The target is TRAF-interacting protein with FHA domain-containing protein A from the catfish family Ictaluridae, or possibly one domain of it. Its binding site consists mostly of loops, with a hydrophobic patch flanked by polar side chains and several arginines.

Target sequence: MLAVSQTMVTEESLTCLHIQLYHPDQSTQPLFSFLRMKEPYKISVEDPIRLGRDGQSCSFVLNDTRVSRKQLSIQGYRKAGSPNLHFTVQNMSQRSKVMVNGYELGHLERADLQEKALLRFSKYELLIWQEPGEAQERFEVLFEKLNVSPSREMGIDVPCRIAVMDTGVRNCQNGPPMIPEPLESDETLYM

The starting design was a 64-residue minibinder with two helices joined by a loop: QSLEEQYEALFQEMYQTYQSMLNAPGGGDDDLEYDEEASKRIYATTEYYAARLAAIKEQIRRAQ

Computed backbone of the complex, before any changes:
Amino acid sequence: MLAVSQTMVTEESLTCLHIQLYHPDQSTQPLFSFLRMKEPYKISVEDPIRLGRDGQSCSFVLNDTRVSRKQLSIQGYRKAGSPNLHFTVQNMSQRSKVMVNGYELGHLERADLQEKALLRFSKYELLIWQEPGEAQERFEVLFEKLNVSPSREMGIDVPCRIAVMDTGVRNCQNGPPMIPEPLESDETLYM
Amino acid sequence: QSLEEQYEALFQEMYQTYQSMLNAPGGGDDDLEYDEEASKRIYATTEYYAARLAAIKEQIRRAQ
């Protein structure tokens, strides 16, 4: 009944970039208020995706003053002999680095996005995976908020940050491994 | 002035208010130091609009 017969050969599927976001403070700070979740954006391959805190220069805004005005861009392109769109990411920030699957991108440095990629900057983690489509001129972006850190689930350790206070009372020297060690008298509050 | 038009108008107001709070005088591109009080004001403003937008969305849903 769906006039599905009319769609059998005439429509090309769009590649979908799934961008799954995580930040440890996402439940107490409205970091993603300008992003539509679970609702695709349709984008021309010719238009770069820009992400940052500035709404005049970025297509996607993070509500966080610690994020660069222009943090990164993602550009789709066609490659001869390939049936699928390909994407690069470029770090636009002068002040912060973008990690892509463990590789560090400095200002204006670029990397090709593999089919699944983990981007990290500041405390943000973006798990980007591509659902390939046939169309060569347009694609979709779909945002989703993650409840848990993807780097921790993928076995990439997140550095522990232990606050060092100048009160002179704490002797939290020599950050030990995560494995409990009987010598450390008290470590539970600073993990 | 439909509920959908009220929603869009309020969203645009939120966006413009946010952008104006970001347009502080300063030095280079990303040279602003983190300002906890300014961030708290931006977050409070964004949360205020988000609550009102959610209320309108619920009214739209109920009218269907």
């Amino acid at each position: 009944m769906l006039a599905v017969s009319q769609t059998m050969v005439t429509e090309e599927s769009l590649t979908c970039l799934h961008i799954q976001l995580y930040h440890p403070d996402q439940s107490t700070q409205p970091l993603f208020s300008f992003l539509r979740m679970k609702e695709p954006y349709k984008i021309s391959v010719e238009d770069p995706i820009r992400l940052g805190r500035d709404g005049q220069s970025c297509s996607f805004v993070l509500n966080d003053t610690r994020v660069s005005r222009k943090q990164l861009s993602i550009q789709g392109y066609r490659k001869a002999g390939s049936p699928n769109l390909h994407f690069t990411v470029q770090n636009m920030s002068q002040r912060s680095k973008v990690m892509v699957n463990g590789y560090e991108l400095g200002h204006l440095e670029r990397a090709d996005l593999q089919e699944k990629a983990l981007l990290r900057f500041s405390k943000y983690e973006l798990l980007i995976w591509q659902e390939p489509g046939e169309a060569q001129e347009r694609f979709e972006v779909l945002f989703e908020k993650l409840n848990v850190s993807p780097s921790r689930e993928m076995g990439i350790d997140v550095p522990c940050r232990i606050a060092v206070m100048d009160t002179g009372v704490r002797n939290c020297q020599n950050g030990p491994p995560m494995i409990p060690e009987p010598l450390e008298s008290d470590e539970t509050l600073y993990m | 002035q439909s509920l959908e038009e009220q929603y869009e108008a309020l969203f645009q107001e939120m966006y413009q208010t946010y952008q104006s709070m970001l347009n502080a005088p300063g030095g280079g591109d990303d040279d602003l130091e983190y300002d906890e009080e300014a961030s708290k004001r931006i977050y409070a403003t964004t949360e205020y609009y988000a609550a009102r937008l959610a209320a309108i969305k619920e009214q739209i849903r109920r009218a269907q």

None of these binders was made or tested, and every structure and outcome is a prediction. Mutations are always in the binder, and the residues they contact belong to the target.

Round 1 paired Leu22Asp with Thr46Gly. Leu22, in the first helix, lay against the target's Arg53, while Thr46, in the second, touched Pro30 and hydrogen-bonded to Asn63. The variant came out far behind the start in the prediction and could not be placed reliably. Lost nonpolar contact or a helix loosened by glycine could be responsible.

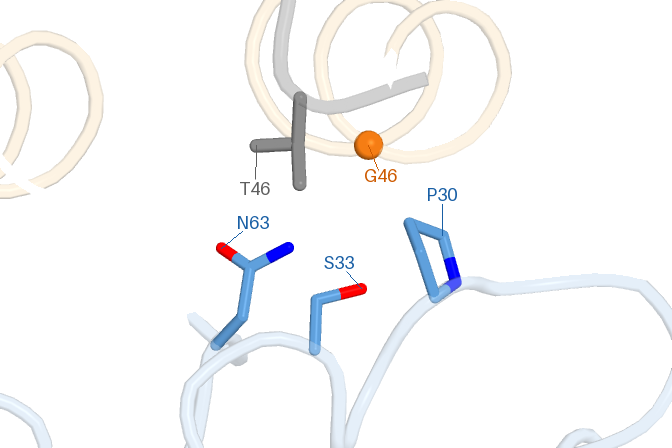
Thr46Gly near Pro30, Ser33 and Asn63, with the old side chain in gray, the new one in orange and target residues in blue. Each close-up shows one of several predicted models, with close polar atoms joined by dashes; the discussion ignores those that don't recur across predictions.

Round 2 made Asp30Glu and Tyr34Arg in the loop. Asp30 had a salt bridge to the target's Arg53 and hydrogen bonds to Ser68, Arg69 and Arg95, and Tyr34 rested on Arg66. The pair ranked far worse. No dependable pose emerged, perhaps because the new arginine faced an already positive surface.

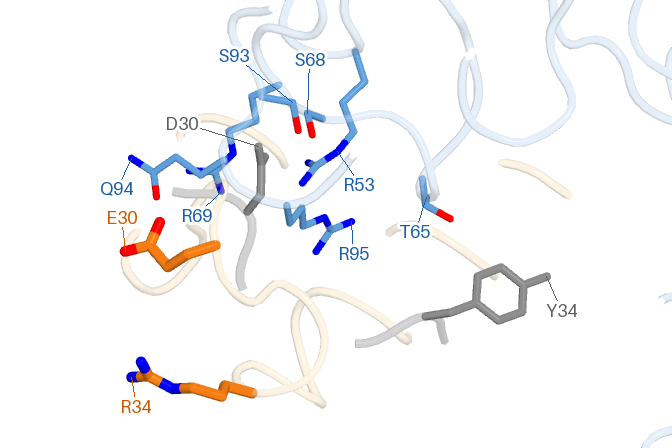
Asp30Glu and Tyr34Arg with the target's Arg53, Ser68, Arg69 and Arg95.

In round 3, Leu22Asp again replaced the leucine beside Arg53, joined by Tyr43Thr. Tyr43, in the second helix, covered the target's Gln29, Pro30 and Asn63 and hydrogen-bonded to Gln29. Predicted binding fell sharply. The binder's placement was uncertain, plausibly because both sites lost nonpolar bulk.

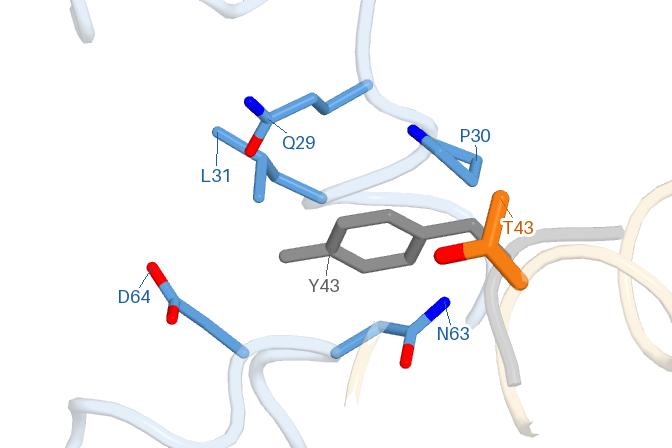
Tyr43Thr, laid onto the earlier pose, near Gln29, Pro30 and Asn63.

Round 4 changed the same two contacts with Leu22Trp and Tyr43Asp. This design was far inferior by the score, and it too lacked a trustworthy pose. Tryptophan may be too large beside Arg53, and aspartate cannot cover a proline as an aromatic ring does.

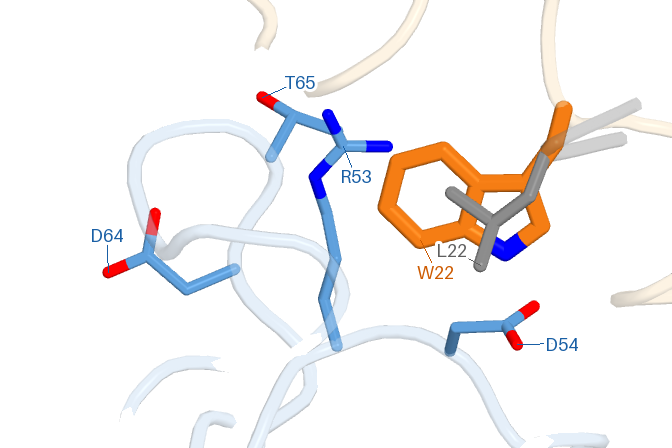
Leu22Trp, laid onto the earlier pose, near Arg53, Asp54 and Thr65.

Round 5 brought Tyr15Met and Ser39Gln. In the first helix, Tyr15 touched the target's Phe34 and Gly55 and bonded to the Gly55 backbone; in the second, Ser39 hydrogen-bonded to Thr65. The modelled interaction got much stronger, making this the best design so far. Met15 settled against Phe34 and Val61, and Gln39 lay along Thr65, bonding to both its side chain and backbone. A flexible hydrophobe and a longer polar reach may each have helped.

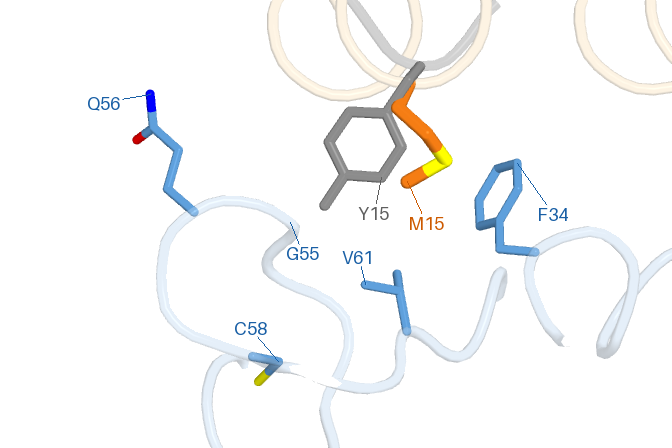
Tyr15Met beside the target's Phe34, Gly55 and Val61.

Round 6 tested Met14Leu and Tyr43Ser. Met14 touched the target's Phe34, and Tyr43 had by now added a bond to the Asn63 backbone. The result ranked far worse. Leu14 still met Phe34, but Ser43 kept only Pro30, which points to the missing ring as the likelier cause.

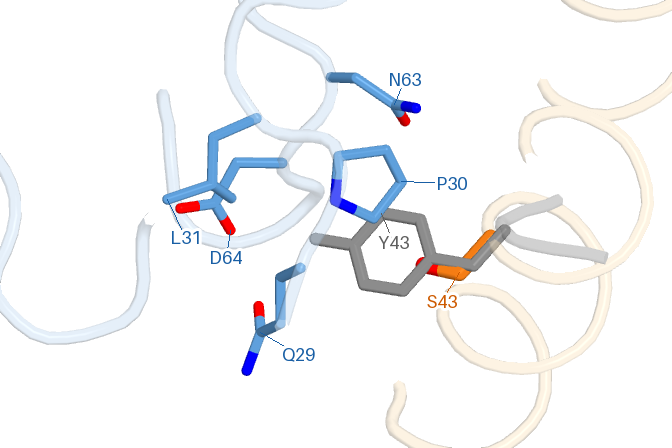
Tyr43Ser near Gln29, Pro30 and Asn63.

Round 7 moved along the second helix with Glu47Arg and Ala50Leu. Glu47 only grazed the target's Pro30, and Ala50 had no lasting partner. The pair came out ahead in the prediction, and both were kept. Arg47 hydrogen-bonded to the Thr28 backbone and Leu50 reached Ser33, although Tyr43 lost its bond to Gln29. The longer side chains probably extended the interface.

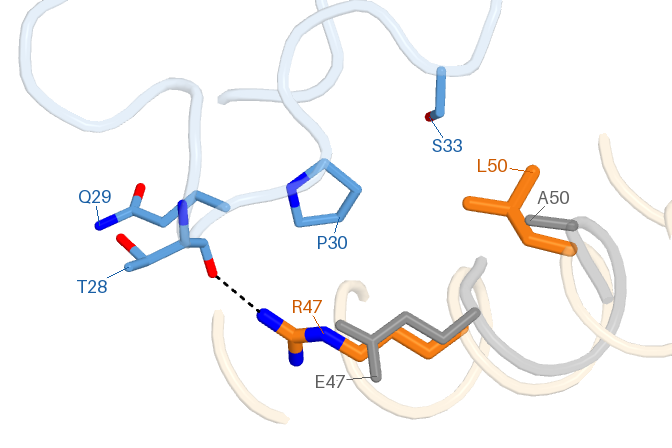
Glu47Arg and Ala50Leu with the target's Thr28, Pro30 and Ser33.

Round 8 combined Asp30Glu and Tyr43Asp. Asp30 was salt-bridged to the target's Arg53 and touched Ser68 and Arg69, while Tyr43 spanned Gln29, Pro30 and Asn63. The change was predicted to diminish binding. Glu30 held Arg53 only through a backbone hydrogen bond. Asp43 touched Pro30 and bonded to Asn63 but no longer reached Gln29, so lost coverage may have mattered again.

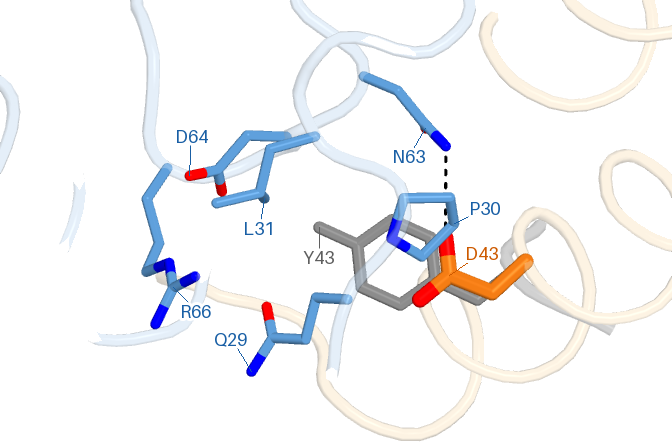
Tyr43Asp near Gln29, Pro30, Asn63 and Asp64.

In round 9, Asp30Glu altered the same Arg53 partner alongside Lys40Asn, at a position with no steady target contact. The ranking hardly moved, and neither was kept. Glu30 leaned on Arg95 and Asn40 stayed clear of the target. That salt bridge seemed dispensable, which shifts suspicion for round 8 toward Tyr43Asp.

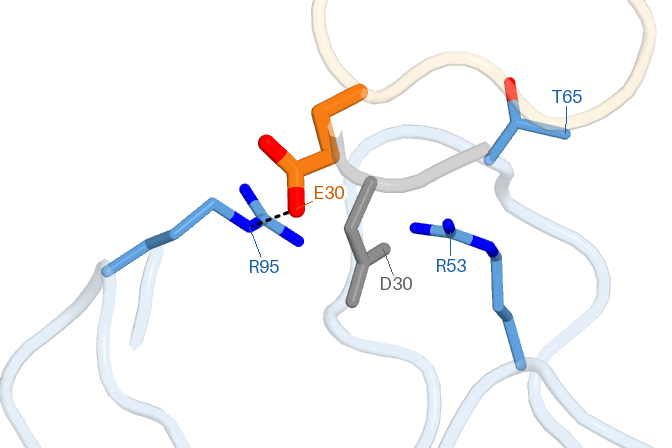
Asp30Glu near Arg53, Thr65 and Arg95, with the old binder laid onto the new pose.

Round 10 tried Tyr43Phe and Thr46Ile, where both old residues touched the target's Pro30 and hydrogen-bonded to Asn63. The variant drew level in the prediction and was set aside. Phe43 covered Gln29, Pro30, Leu31 and Asn63, while Ile46 met Phe34. Added nonpolar contact may have offset the lost hydrogen bonds.

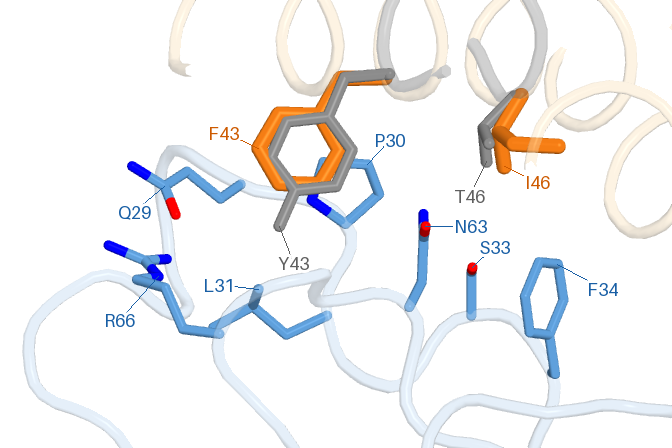
Tyr43Phe and Thr46Ile among the target's Gln29, Pro30, Leu31, Phe34 and Asn63.

Round 11 made Gln39Ser and Tyr43Asp, replacing the glutamine bonded to Thr65 and the ring over Gln29, Pro30 and Asn63. The modelled interaction got much weaker. Ser39 still bonded to the Thr65 side chain but missed its backbone, and Asp43 touched only Pro30. Both were probably too short.

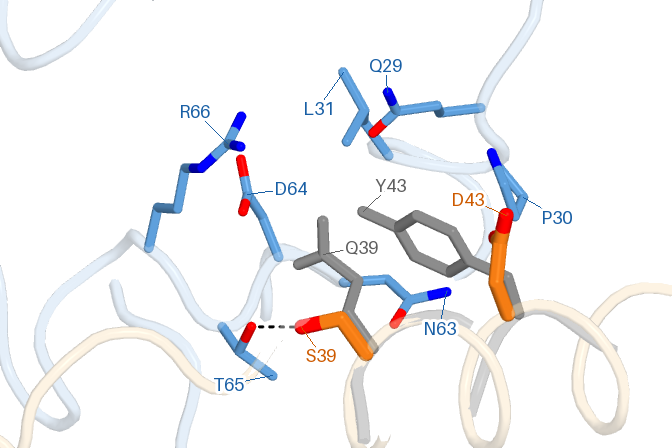
Tyr43Asp and Gln39Ser near Pro30, Asn63 and Thr65.

Round 12 introduced Pro25Ile, at the end of the first helix, and Asp29Ser, in the loop. Pro25 had no regular partner, and Asp29 just brushed the target's Arg53 and Arg69. The mutations were predicted to boost binding and joined the best design so far. Ile25 made only faint contact with Thr65, but the binder's Gly27 and Ser29 now bonded to Arg53 through their backbones, Leu32 rested against it, and Asp30 formed a salt bridge with Arg69. The loop seems to have settled differently, though either mutation could have caused that.

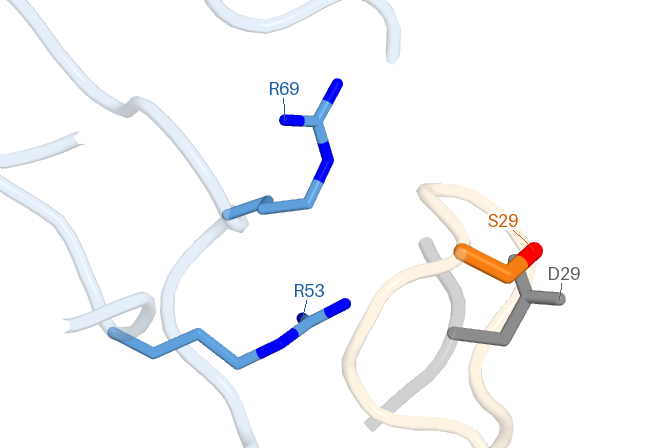
Asp29Ser beside the target's Arg53 and Arg69.

Round 13 paired Met15Ile with Tyr43Phe. Met15 touched the target's Phe34 and Val61, and Tyr43 bonded to Asn63 and once more to Gln29. The score was essentially unchanged, so both residues stayed as they were. Ile15 kept only Phe34, Phe43 again added Leu31, and the binder's Glu8 and Phe11 picked up Arg36. At position 43, the ring appeared to matter more than the hydroxyl.

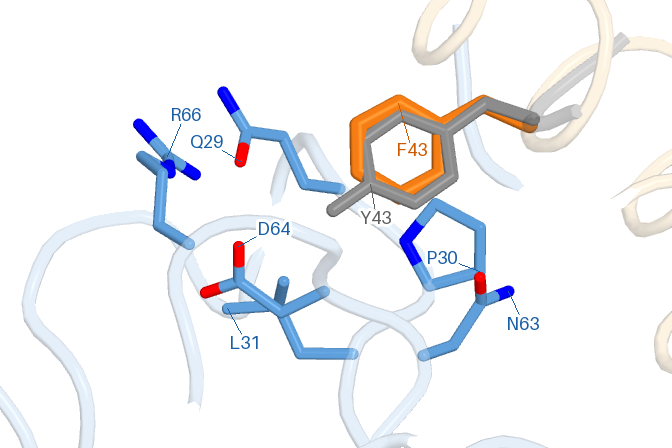
Tyr43Phe near Gln29, Pro30, Leu31 and Asn63.

Round 14 applied Leu22Met and Gln39Glu to the residues contacting Arg53 and Thr65, respectively. This version ranked worse. Met22 kept Arg53 and added Thr65, whereas Glu39 lost the bonds to Thr65 and sat close to the target's Asp64. Repulsion between those negative charges is a likely contributor.

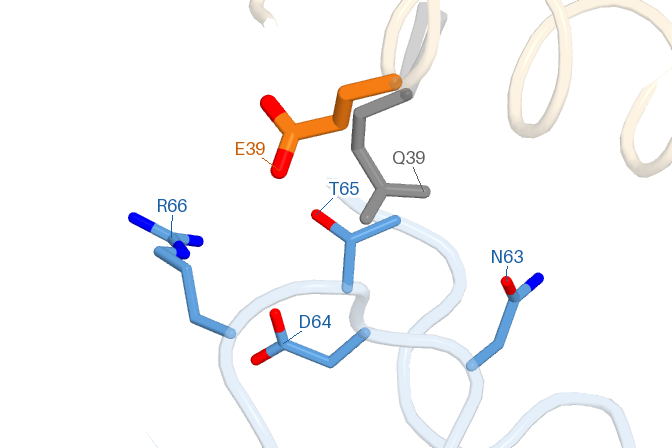
Gln39Glu near the target's Asp64 and Thr65.

In round 15, Asp30Glu and Arg47Asn replaced the salt-bridge partner of Arg69 and the residue bonded to the Thr28 backbone. Predicted binding held about steady, and the pair was dropped. Glu30 made a backbone hydrogen bond to Arg95, and Asn47 only skimmed Pro30. Neither original contact looked essential.

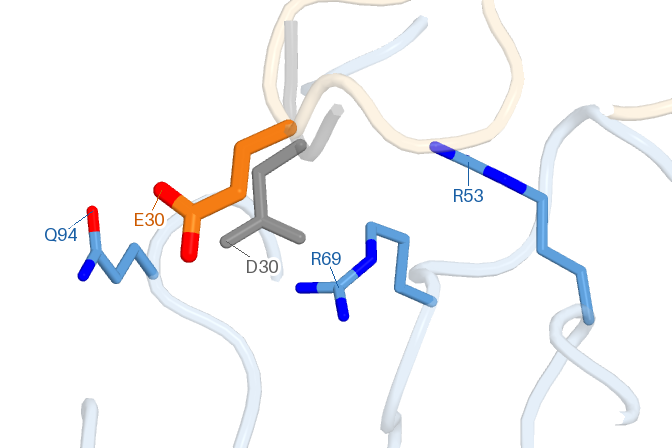
Asp30Glu near Arg53, Arg69 and Gln94.

Round 16 tested Met15Phe, at the contact with the target's Phe34 and Val61, and Asp30Met, at the Arg69 salt bridge. The design came out behind in the prediction. Phe15 kept both partners and added Gly55. Met30 lay against Arg95, and the binder's Gly27, Ser29 and Leu32 all let go of Arg53. Removing the acid may have unsettled the loop, though the phenylalanine cannot be excluded.

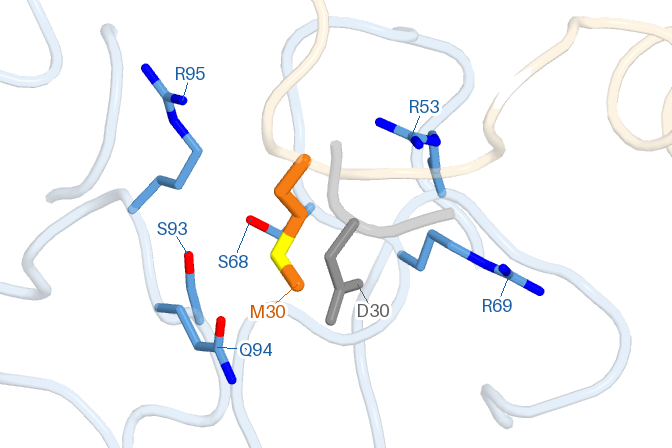
Asp30Met among Arg53, Arg69 and Arg95.

Round 17 made Gln19Thr and Gln39His. Gln19, in the first helix, hydrogen-bonded to the target's Asp54 and the backbones of Gly55 and Gln56, while Gln39 held Thr65. The variant was far inferior by the score. Thr19 merely touched Gln56, and His39 bonded to Thr65 only at its backbone. The loss of those glutamine hydrogen bonds probably explains the drop.

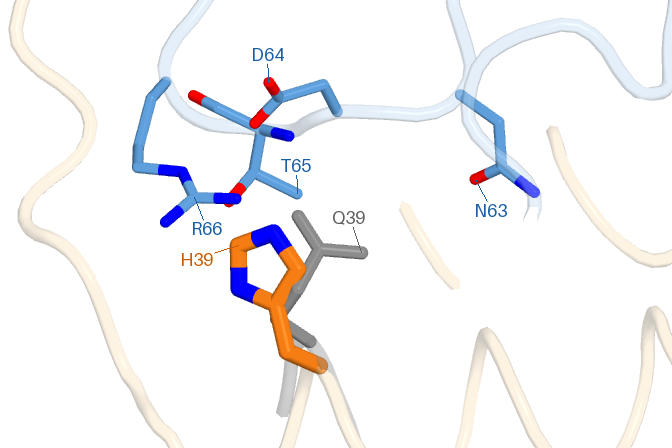
Gln39His near Asp64, Thr65 and Arg66.

Round 18 combined Asn23Leu with Thr46Ser. Asn23, in the first helix, lightly touched the target's Gln56, and Thr46 contacted Pro30 and Asn63. The pair ranked about the same and was not adopted. Leu23 found no steady partner, and Ser46 kept the Asn63 bond while Arg47 took over contact with Pro30, perhaps compensating.

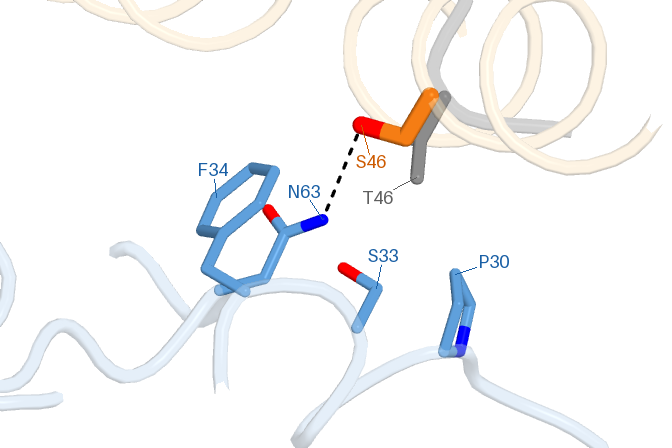
Thr46Ser near the target's Pro30, Phe34 and Asn63.

The best design overall came from round 12 and carried Tyr15Met, Pro25Ile, Asp29Ser, Ser39Gln, Glu47Arg and Ala50Leu. It ranked far better than the start, with a confidently predicted interface.

Final sequence: QSLEEQYEALFQEMMQTYQSMLNAIGGGSDDLEYDEEAQKRIYATTRYYLARLAAIKEQIRRAQ

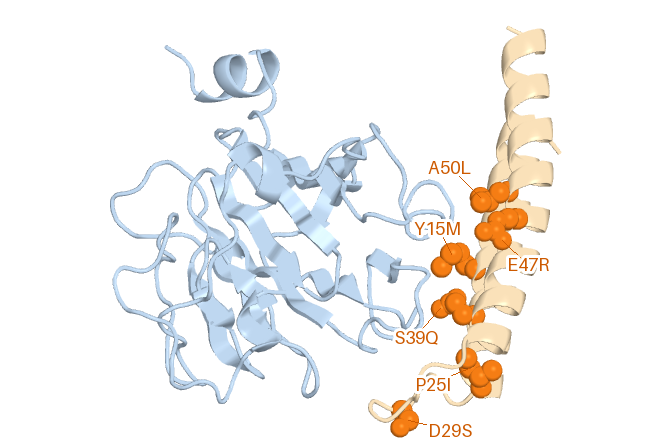
The final complex, with the target in pale blue, the binder in pale orange and side chains that differ from the start as orange spheres.

Since mutations came in pairs, the lessons for single positions are inferences. The predictions favor covering the target's Phe34 and Val61 with hydrophobic side chains, here the binder's Phe11, Met14, Met15 and Tyr18, and keeping an aromatic ring at 43 over Gln29, Pro30 and Asn63. They favor glutamine at 19 for Asp54 through Gln56, and at 39 for Thr65. Around the target's Arg53 and Arg69, they favor Leu22 and a loop that offers backbone hydrogen bonds, with either acid at 30. Binder positions 46 and 47 seem more tolerant, and leucine at 50 adds contact with Ser33.

The changes to avoid, by the same predictions, are small or acidic residues at 43, a negative charge at 39 beside the target's Asp64, and loss of the glutamines' hydrogen bonds. Aspartate or tryptophan at 22, arginine at 34 and glycine at 46 also warrant caution, as they appeared only in designs with no reliable pose.